# Tuning a minibinder against an acyl dehydratase

The surface this binder covers, on an acyl dehydratase from Alphaproteobacteria, has two main parts: a largely nonpolar patch between helices, with charged residues at its rim, and the exposed edge of a β-strand. The binder is a 74-residue miniprotein. All structures and binding outcomes here are computed, and none has been measured.

Target: MVPDDTLLFQYSALGFNSHRIHLDRAYARDVEGFPDLVVNGGLTTLLLTEHLRTAHGVSPSALKARYLAPLFCARPMTLSAEARADGWGLRAFDDAGRLAVDITVEA

Starting binder: SDDEVEIVRVRHTAHPTTPAARERLAAAPRIDPEEELRGARLTPRRRILLALLVADRASGGVPVGELEIVLRRR

Predicted complex (target, then binder):
Amino acid sequence: MVPDDTLLFQYSALGFNSHRIHLDRAYARDVEGFPDLVVNGGLTTLLLTEHLRTAHGVSPSALKARYLAPLFCARPMTLSAEARADGWGLRAFDDAGRLAVDITVEA
Amino acid sequence: SDDEVEIVRVRHTAHPTTPAARERLAAAPRIDPEEELRGARLTPRRRILLALLVADRASGGVPVGELEIVLRRR
């Protein structure tokens, strides 16, 4: 999937989070040195847990997320869900195949 | 089921790697997610969403870190 600035805005607005790295491309590029807006960590987690719910009918009772690298607006991310003995593994990869978010889920 | 749940734990850490990230984290609101969500009667899905939103605000936009959420049915 490819996150866009509308999605980042909608997510940020939902939480009343006005941080400029998610909303102001010029700030993200020129002040922080990012290639584009930074995807909210919670947005990536929501996309993963919603993928789990819609594709597999699973609702988490616990999750533990590791946020390992930033993900960026206008760059594809790959979302995966893998069944495990005691739950699920959820992962998001950037457009270079780098693991950015790694989540263990109990359901 | 979609029965009401309570937050048992929300634990969040952020790992700033630049001076700007350190400043953002220091300026971020000091929020207790368990206190912010106390008293709300919500489904597990909505509880997770609100915990994500609170953790994002507390992170100061720092993209590296950890988050743990644990729910229990009332």

The binder's third helix lays L49, L52 and L53 against the target's Y11, L14, G15, G42, T45 and L46, while binder D56 hydrogen-bonds to Y11 and the G42 backbone. Its third strand pairs with the target strand from S61 to Y67. At the rim, binder R24 and R45 form salt bridges with target E32 and E50, respectively.

Each candidate is built on and compared with the reference, meaning the best design so far.

## E35R and E36L

The predicted effect of E35R with E36L is positive. Both lie in the binder's second helix, and neither makes steady contact with the target before or after. Binder L52 even loses its contact with target G42, so the contacts don't explain the gain. Removing negative charge might help indirectly. This candidate becomes the reference.

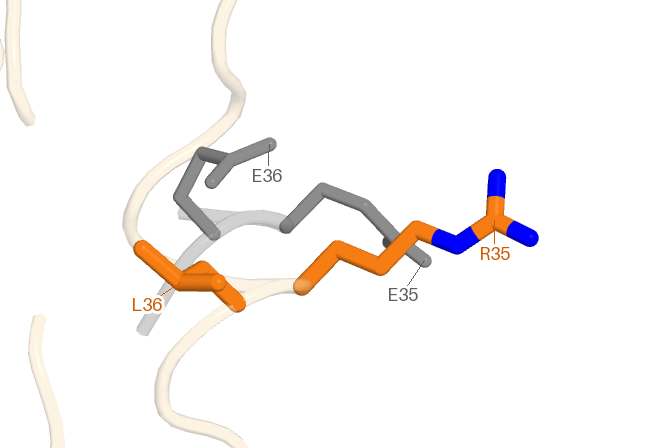
E35R and E36L, with no target residue near enough to draw; close-ups show old side chains in gray, new ones in orange and target residues in blue. Only one of the repeated predictions is pictured each time, with dashes for its possible hydrogen bonds; the description keeps to bonds found in a majority of the models.

## H12R and L25A

H12R plus L25A is predicted to be severely damaging. Neither H12, in the binder's first strand, nor L25, in its first helix, has a steady target contact, yet the candidate cannot be placed reliably on the target. Shortening the leucine may weaken the binder's own packing. Both changes are dropped.

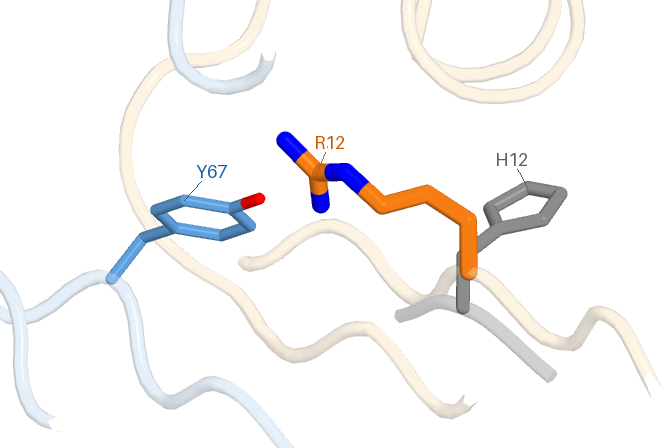
H12R beside target Y67.

## H12R and R57A

Pairing H12R with R57A is expected to reduce affinity. R12 now reaches target Y67. In the third helix, A57 gives up the arginine's packing on target N17 and makes a backbone hydrogen bond to H19, while binder L49 loses target L14 and L46. The reference stays. Since H12R permits a defined complex here, L25A looks the likelier cause of the previous collapse.

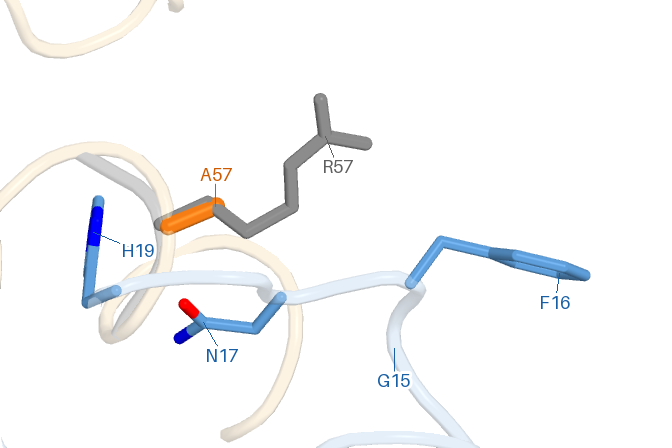
R57A with target G15, F16, N17 and H19.

## E68S and L71F

For E68S with L71F, both in the binder's pairing strand, the predicted effect is strongly negative. Position 68 still only grazes target L63 and K64, and F71 keeps the backbone bond and packing with target S61. Farther away, binder R47 gains hydrogen bonds to target S59 and P60, but binder L49 and R57 lose their packing. The bulkier ring may shift how the helix sits. Neither change is kept.

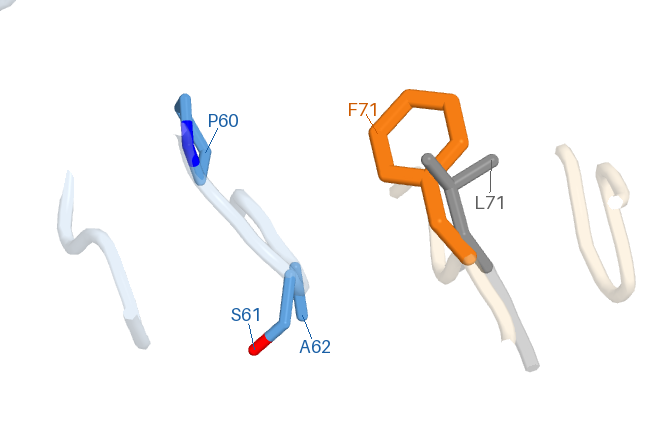
L71F with target P60, S61 and A62.

## R24F and V70H

R24F with V70H is predicted to be damaging. In the binder's first helix, F24 rests on target H19 but cannot replace the arginine's salt bridge to target E32. H70 sits against target A62, as the valine did. The lost charge pair is a plausible cause, though untested alone, and the reference stands.

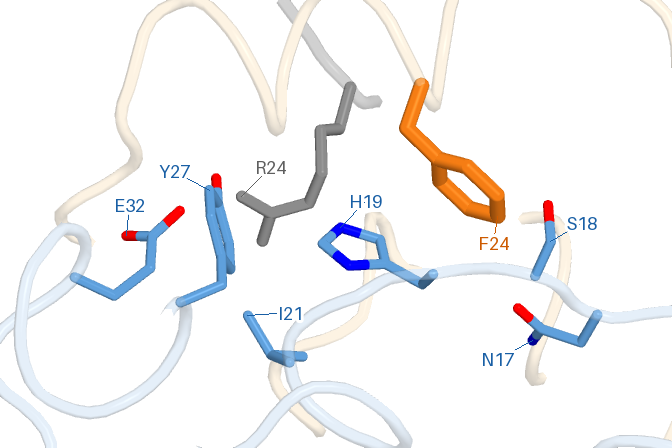
R24F with target N17, S18, H19, I21, Y27 and E32.

## G60E and V64D

G60E and V64D together are expected to reduce affinity sharply. Both sit in the loop joining the binder's third helix and strand, where G60 brushes target H19 and V64 brushes target Y67, L68 and A69. No dependable complex emerges. Losing glycine may strain the turn, or aspartate may suit its nonpolar neighbors poorly. The pair is discarded.

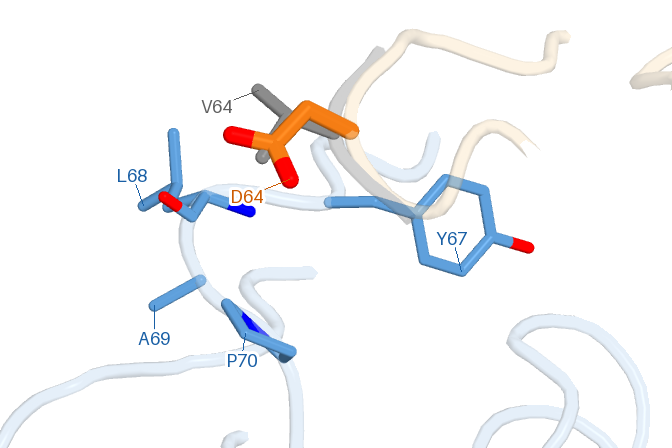
V64D with target Y67, L68, A69 and P70.

## R57A and P63D

The predicted effect of R57A with P63D is strongly negative. In the reference, R57 lies against target N17 and the loop's P63 against target P70. With both replaced, the binding arrangement becomes uncertain, so there are no new contacts to interpret. R57A has now appeared in two unfavorable pairs, and the reference is retained.

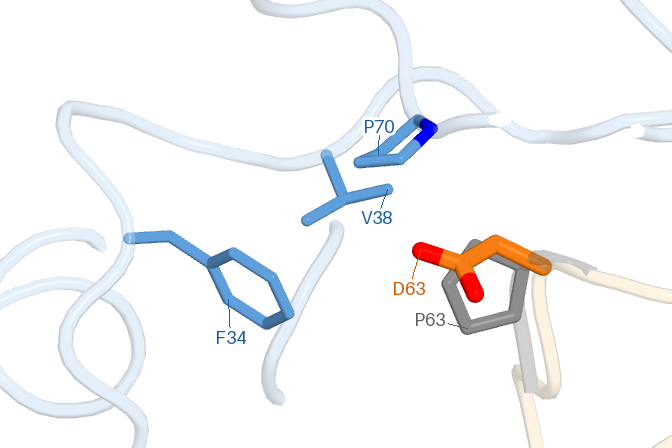
P63D with target F34, V38 and P70.

## A21N and L67W

Combining A21N with L67W is predicted to be very damaging. A21, in the first helix, only skims target E32, but L67 bonds to the backbone of target A65 and packs against target Y67. The candidate has no convincing bound position. Tryptophan may be too large for the strand junction, although A21N could contribute. Neither carries forward.

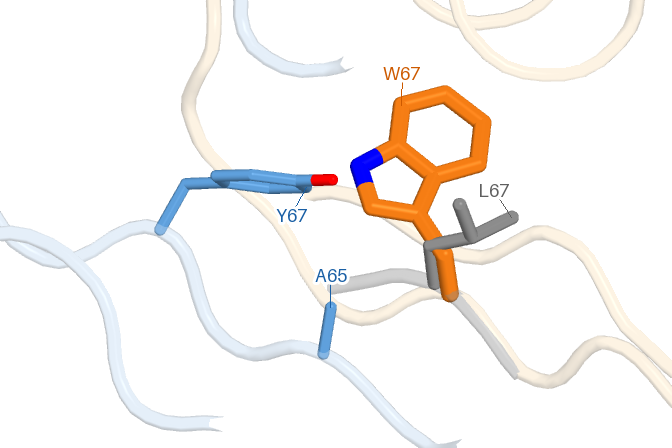
L67W with target A65 and Y67.

## L52F and L53K

L52F with L53K, in the middle of the contact helix, is expected to reduce affinity. F52 trades target L46 for G42 and Y67 while keeping T45. K53 holds on to target G15 but loses Y11 and L14, and binder D56 loses its hydrogen bond to Y11. A charged lysine is probably a poor cover for this nonpolar patch. The reference keeps both leucines.

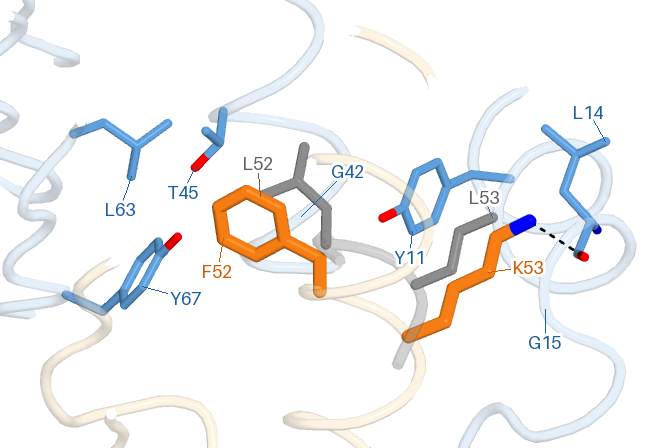
L52F and L53K with target Y11, L14, G15, G42, T45, L63 and Y67.

## P63D and V70D

P63D with V70D is predicted to be tolerated, leaving binding about the same. The aspartates keep the old contacts with target P70 and A62, respectively, and binder R72 gains a salt bridge to target E106. These positions may be exposed enough to accept charge. P63D therefore need not disrupt binding, which casts more suspicion on R57A in their earlier pairing. Without a gain, the reference stays.

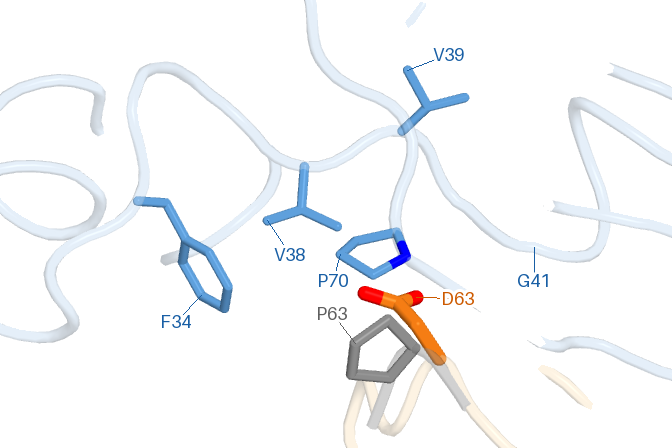
P63D with target F34, V38, V39, G41 and P70.

## G61A and V64F

The predicted effect of the loop changes G61A and V64F is negative. A61 exchanges glycine's backbone hydrogen bond to target H19 for packing on H19, I21 and H22. F64 settles against target L68, A69 and P70. The added packing brings no net benefit, perhaps because the loop needs glycine's backbone freedom. Both are set aside.

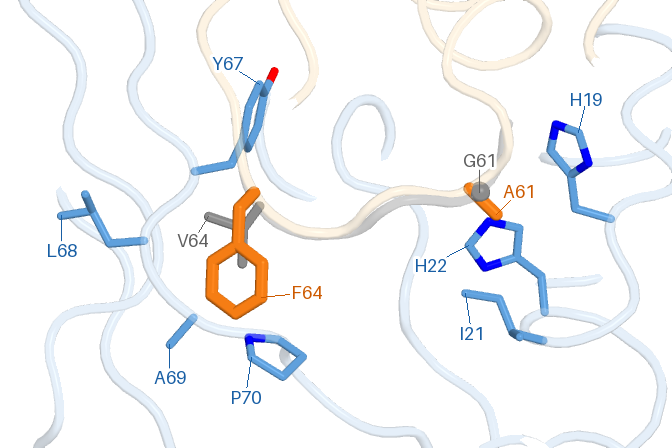
G61A and V64F with target H19, I21, H22, Y67, L68, A69 and P70.

## R45Q and L53W

R45Q with L53W is predicted to be damaging. Q45, early in the contact helix, still lies against target R53. It escapes the like-charge repulsion there but forfeits the salt bridge to target E50. W53 covers the same target Y11, L14 and G15 as leucine, while binder L49 loses L14. Lost charge pairing or crowding could be responsible, and the reference is unchanged.

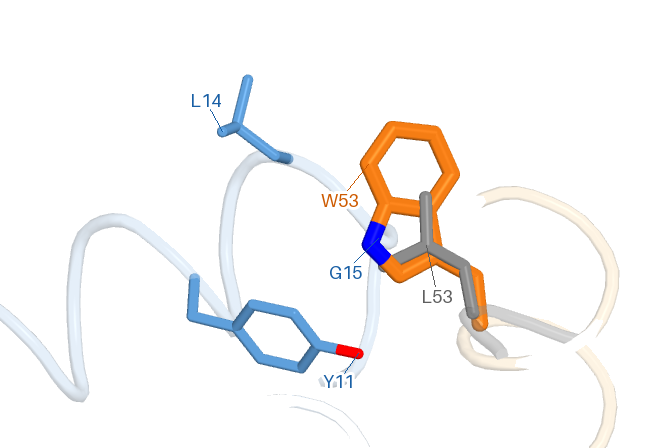
L53W with target Y11, L14 and G15.

## R45S and I69Y

A steep drop in affinity is expected from R45S with I69Y. Serine cannot form R45's salt bridge to target E50, and tyrosine adds bulk where I69 both packs on target L63 and bonds to its backbone. No trustworthy complex is found, possibly because helix and strand are disturbed together. The candidate is dropped.

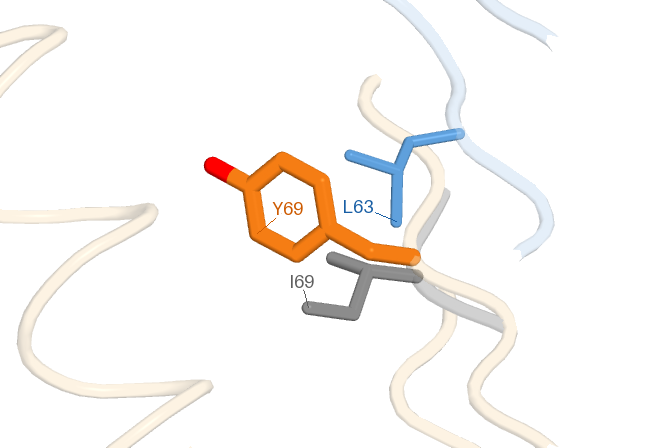
I69Y beside target L63.

## R47A and V64T

R47A with V64T is predicted to be highly advantageous. Position 47, in the contact helix, has no steady target contact as either residue. T64 packs on target Y67 and L68, which valine only brushed. Binder L52 regains target G42, while binder R57 and V70 lose their contacts.

Threonine keeps valine's branched shape and adds a hydroxyl, which may suit a partly exposed loop. Alanine may stabilize the helix and removes a positive charge from an arginine-rich stretch. The credit cannot be divided, and both changes enter the new reference.

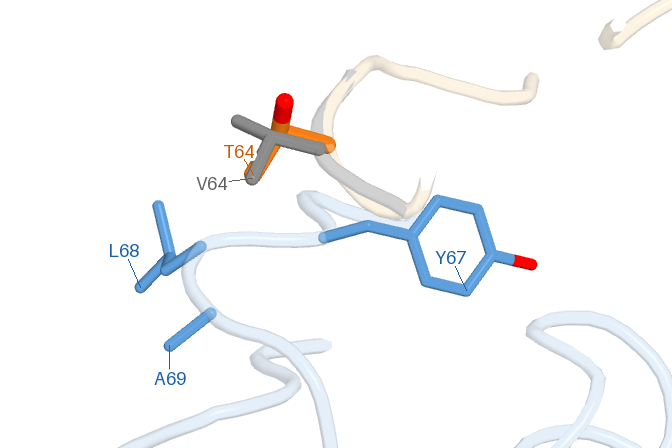
V64T with target Y67, L68 and A69.

## L52A and E68S

L52A with E68S is predicted to be tolerated, with essentially no shift in binding. A52 keeps target G42 but loses T45 and L46, and binder I48 picks up target T49, perhaps compensating. S68 remains marginal to target L63 and K64. This points toward L71F as the problem in the earlier E68S pair, although the reference differed then. The current reference stays.

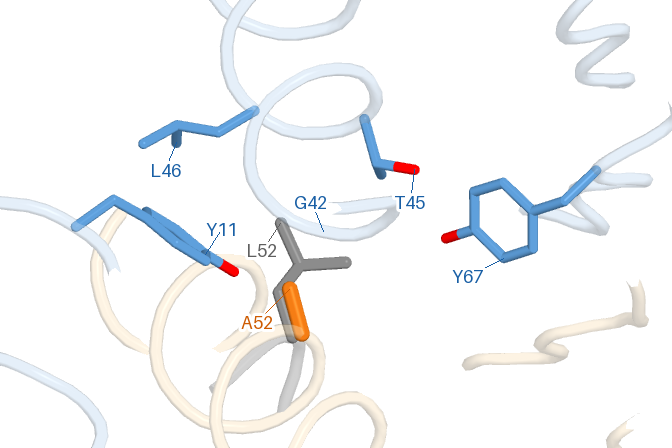
L52A with target Y11, G42, T45, L46 and Y67.

## I48E and D56S

I48E with D56S is expected to reduce affinity. E48 leaves target P60 and hydrogen-bonds to T49. S56 keeps the bond to target Y11 and adds a backbone bond to N17, but loses the bond to the G42 backbone. Binder R45 also gains hydrogen bonds, yet the new polar contacts apparently don't repay what is lost. Neither change is adopted.

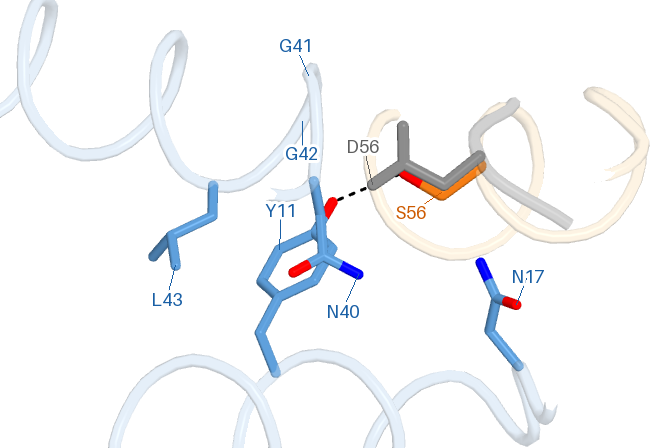
D56S with target Y11, N17, N40, G41, G42 and L43.

## R45Q and D56N

For R45Q with D56N, the predicted effect is negative. Q45 again lacks the salt bridge to target E50. N56, a neutral residue of aspartate's size, still bonds to the target's G42 backbone but loses both its hydrogen bond and its packing with Y11. Either loss could matter, and the reference holds.

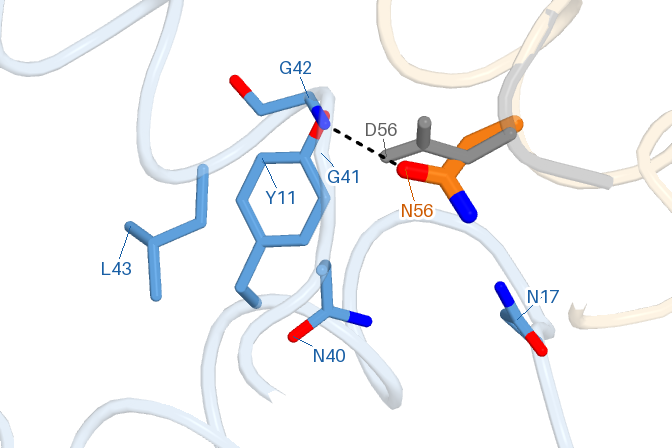
D56N with target Y11, N17, N40, G41, G42 and L43.

## R45Q and D56E

R45Q with D56E is predicted to be severely damaging. Q45 behaves as before, and E56 preserves aspartate's contacts with target Y11 and G42, but binder L49 and P63 lose target L14 and P70. Only position 56 differs from the previous candidate, so the larger penalty traces to glutamate. Its extra methylene may push the binder out of place. The reference is kept.

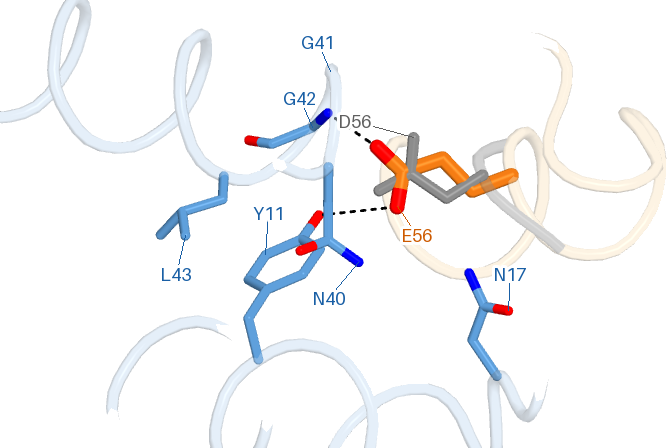
D56E with target Y11, N17, N40, G41, G42 and L43.

## The resulting design

The best design overall carries E35R, E36L, R47A and V64T. It has a confidently modelled interface and is predicted to bind far better than the start.

Final binder: SDDEVEIVRVRHTAHPTTPAARERLAAAPRIDPERLLRGARLTPRRAILLALLVADRASGGVPTGELEIVLRRR

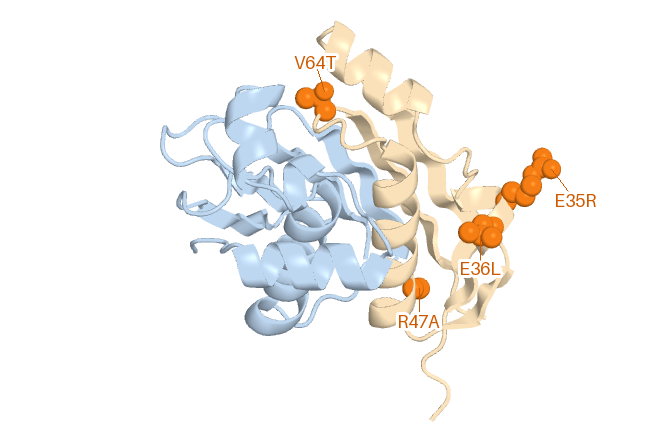
The final complex, with the target in pale blue, the binder in pale orange and the side chains that differ from the start as orange spheres.

## What this target wants

Because changes came in pairs, most single-position preferences are inferences. On the binder's helix, the predictions favor leucines at 49 and 53 over the target's Y11, L14 and G15 patch, and aspartate at 56 linking target Y11 with the G42 backbone. They also favor keeping R24 and R45 opposite target E32 and E50, and retaining I48 and R57.

Along the target strand, they favor backbone pairing through binder G65, L67, I69 and L71, with aliphatic side chains at the last three. The connecting loop does best with G60, G61 and a compact threonine at 64, the last introduced alongside A47. Binder positions 52, 63, 68 and 70 appear more forgiving.

The predictions argue against large aromatics at binder positions 67, 69 and 71, lysine or tryptophan at 53, and especially glutamate at 56. Extra contacts alone are a poor guide on this surface, where preserving the fit of helix and strand together seems to matter more.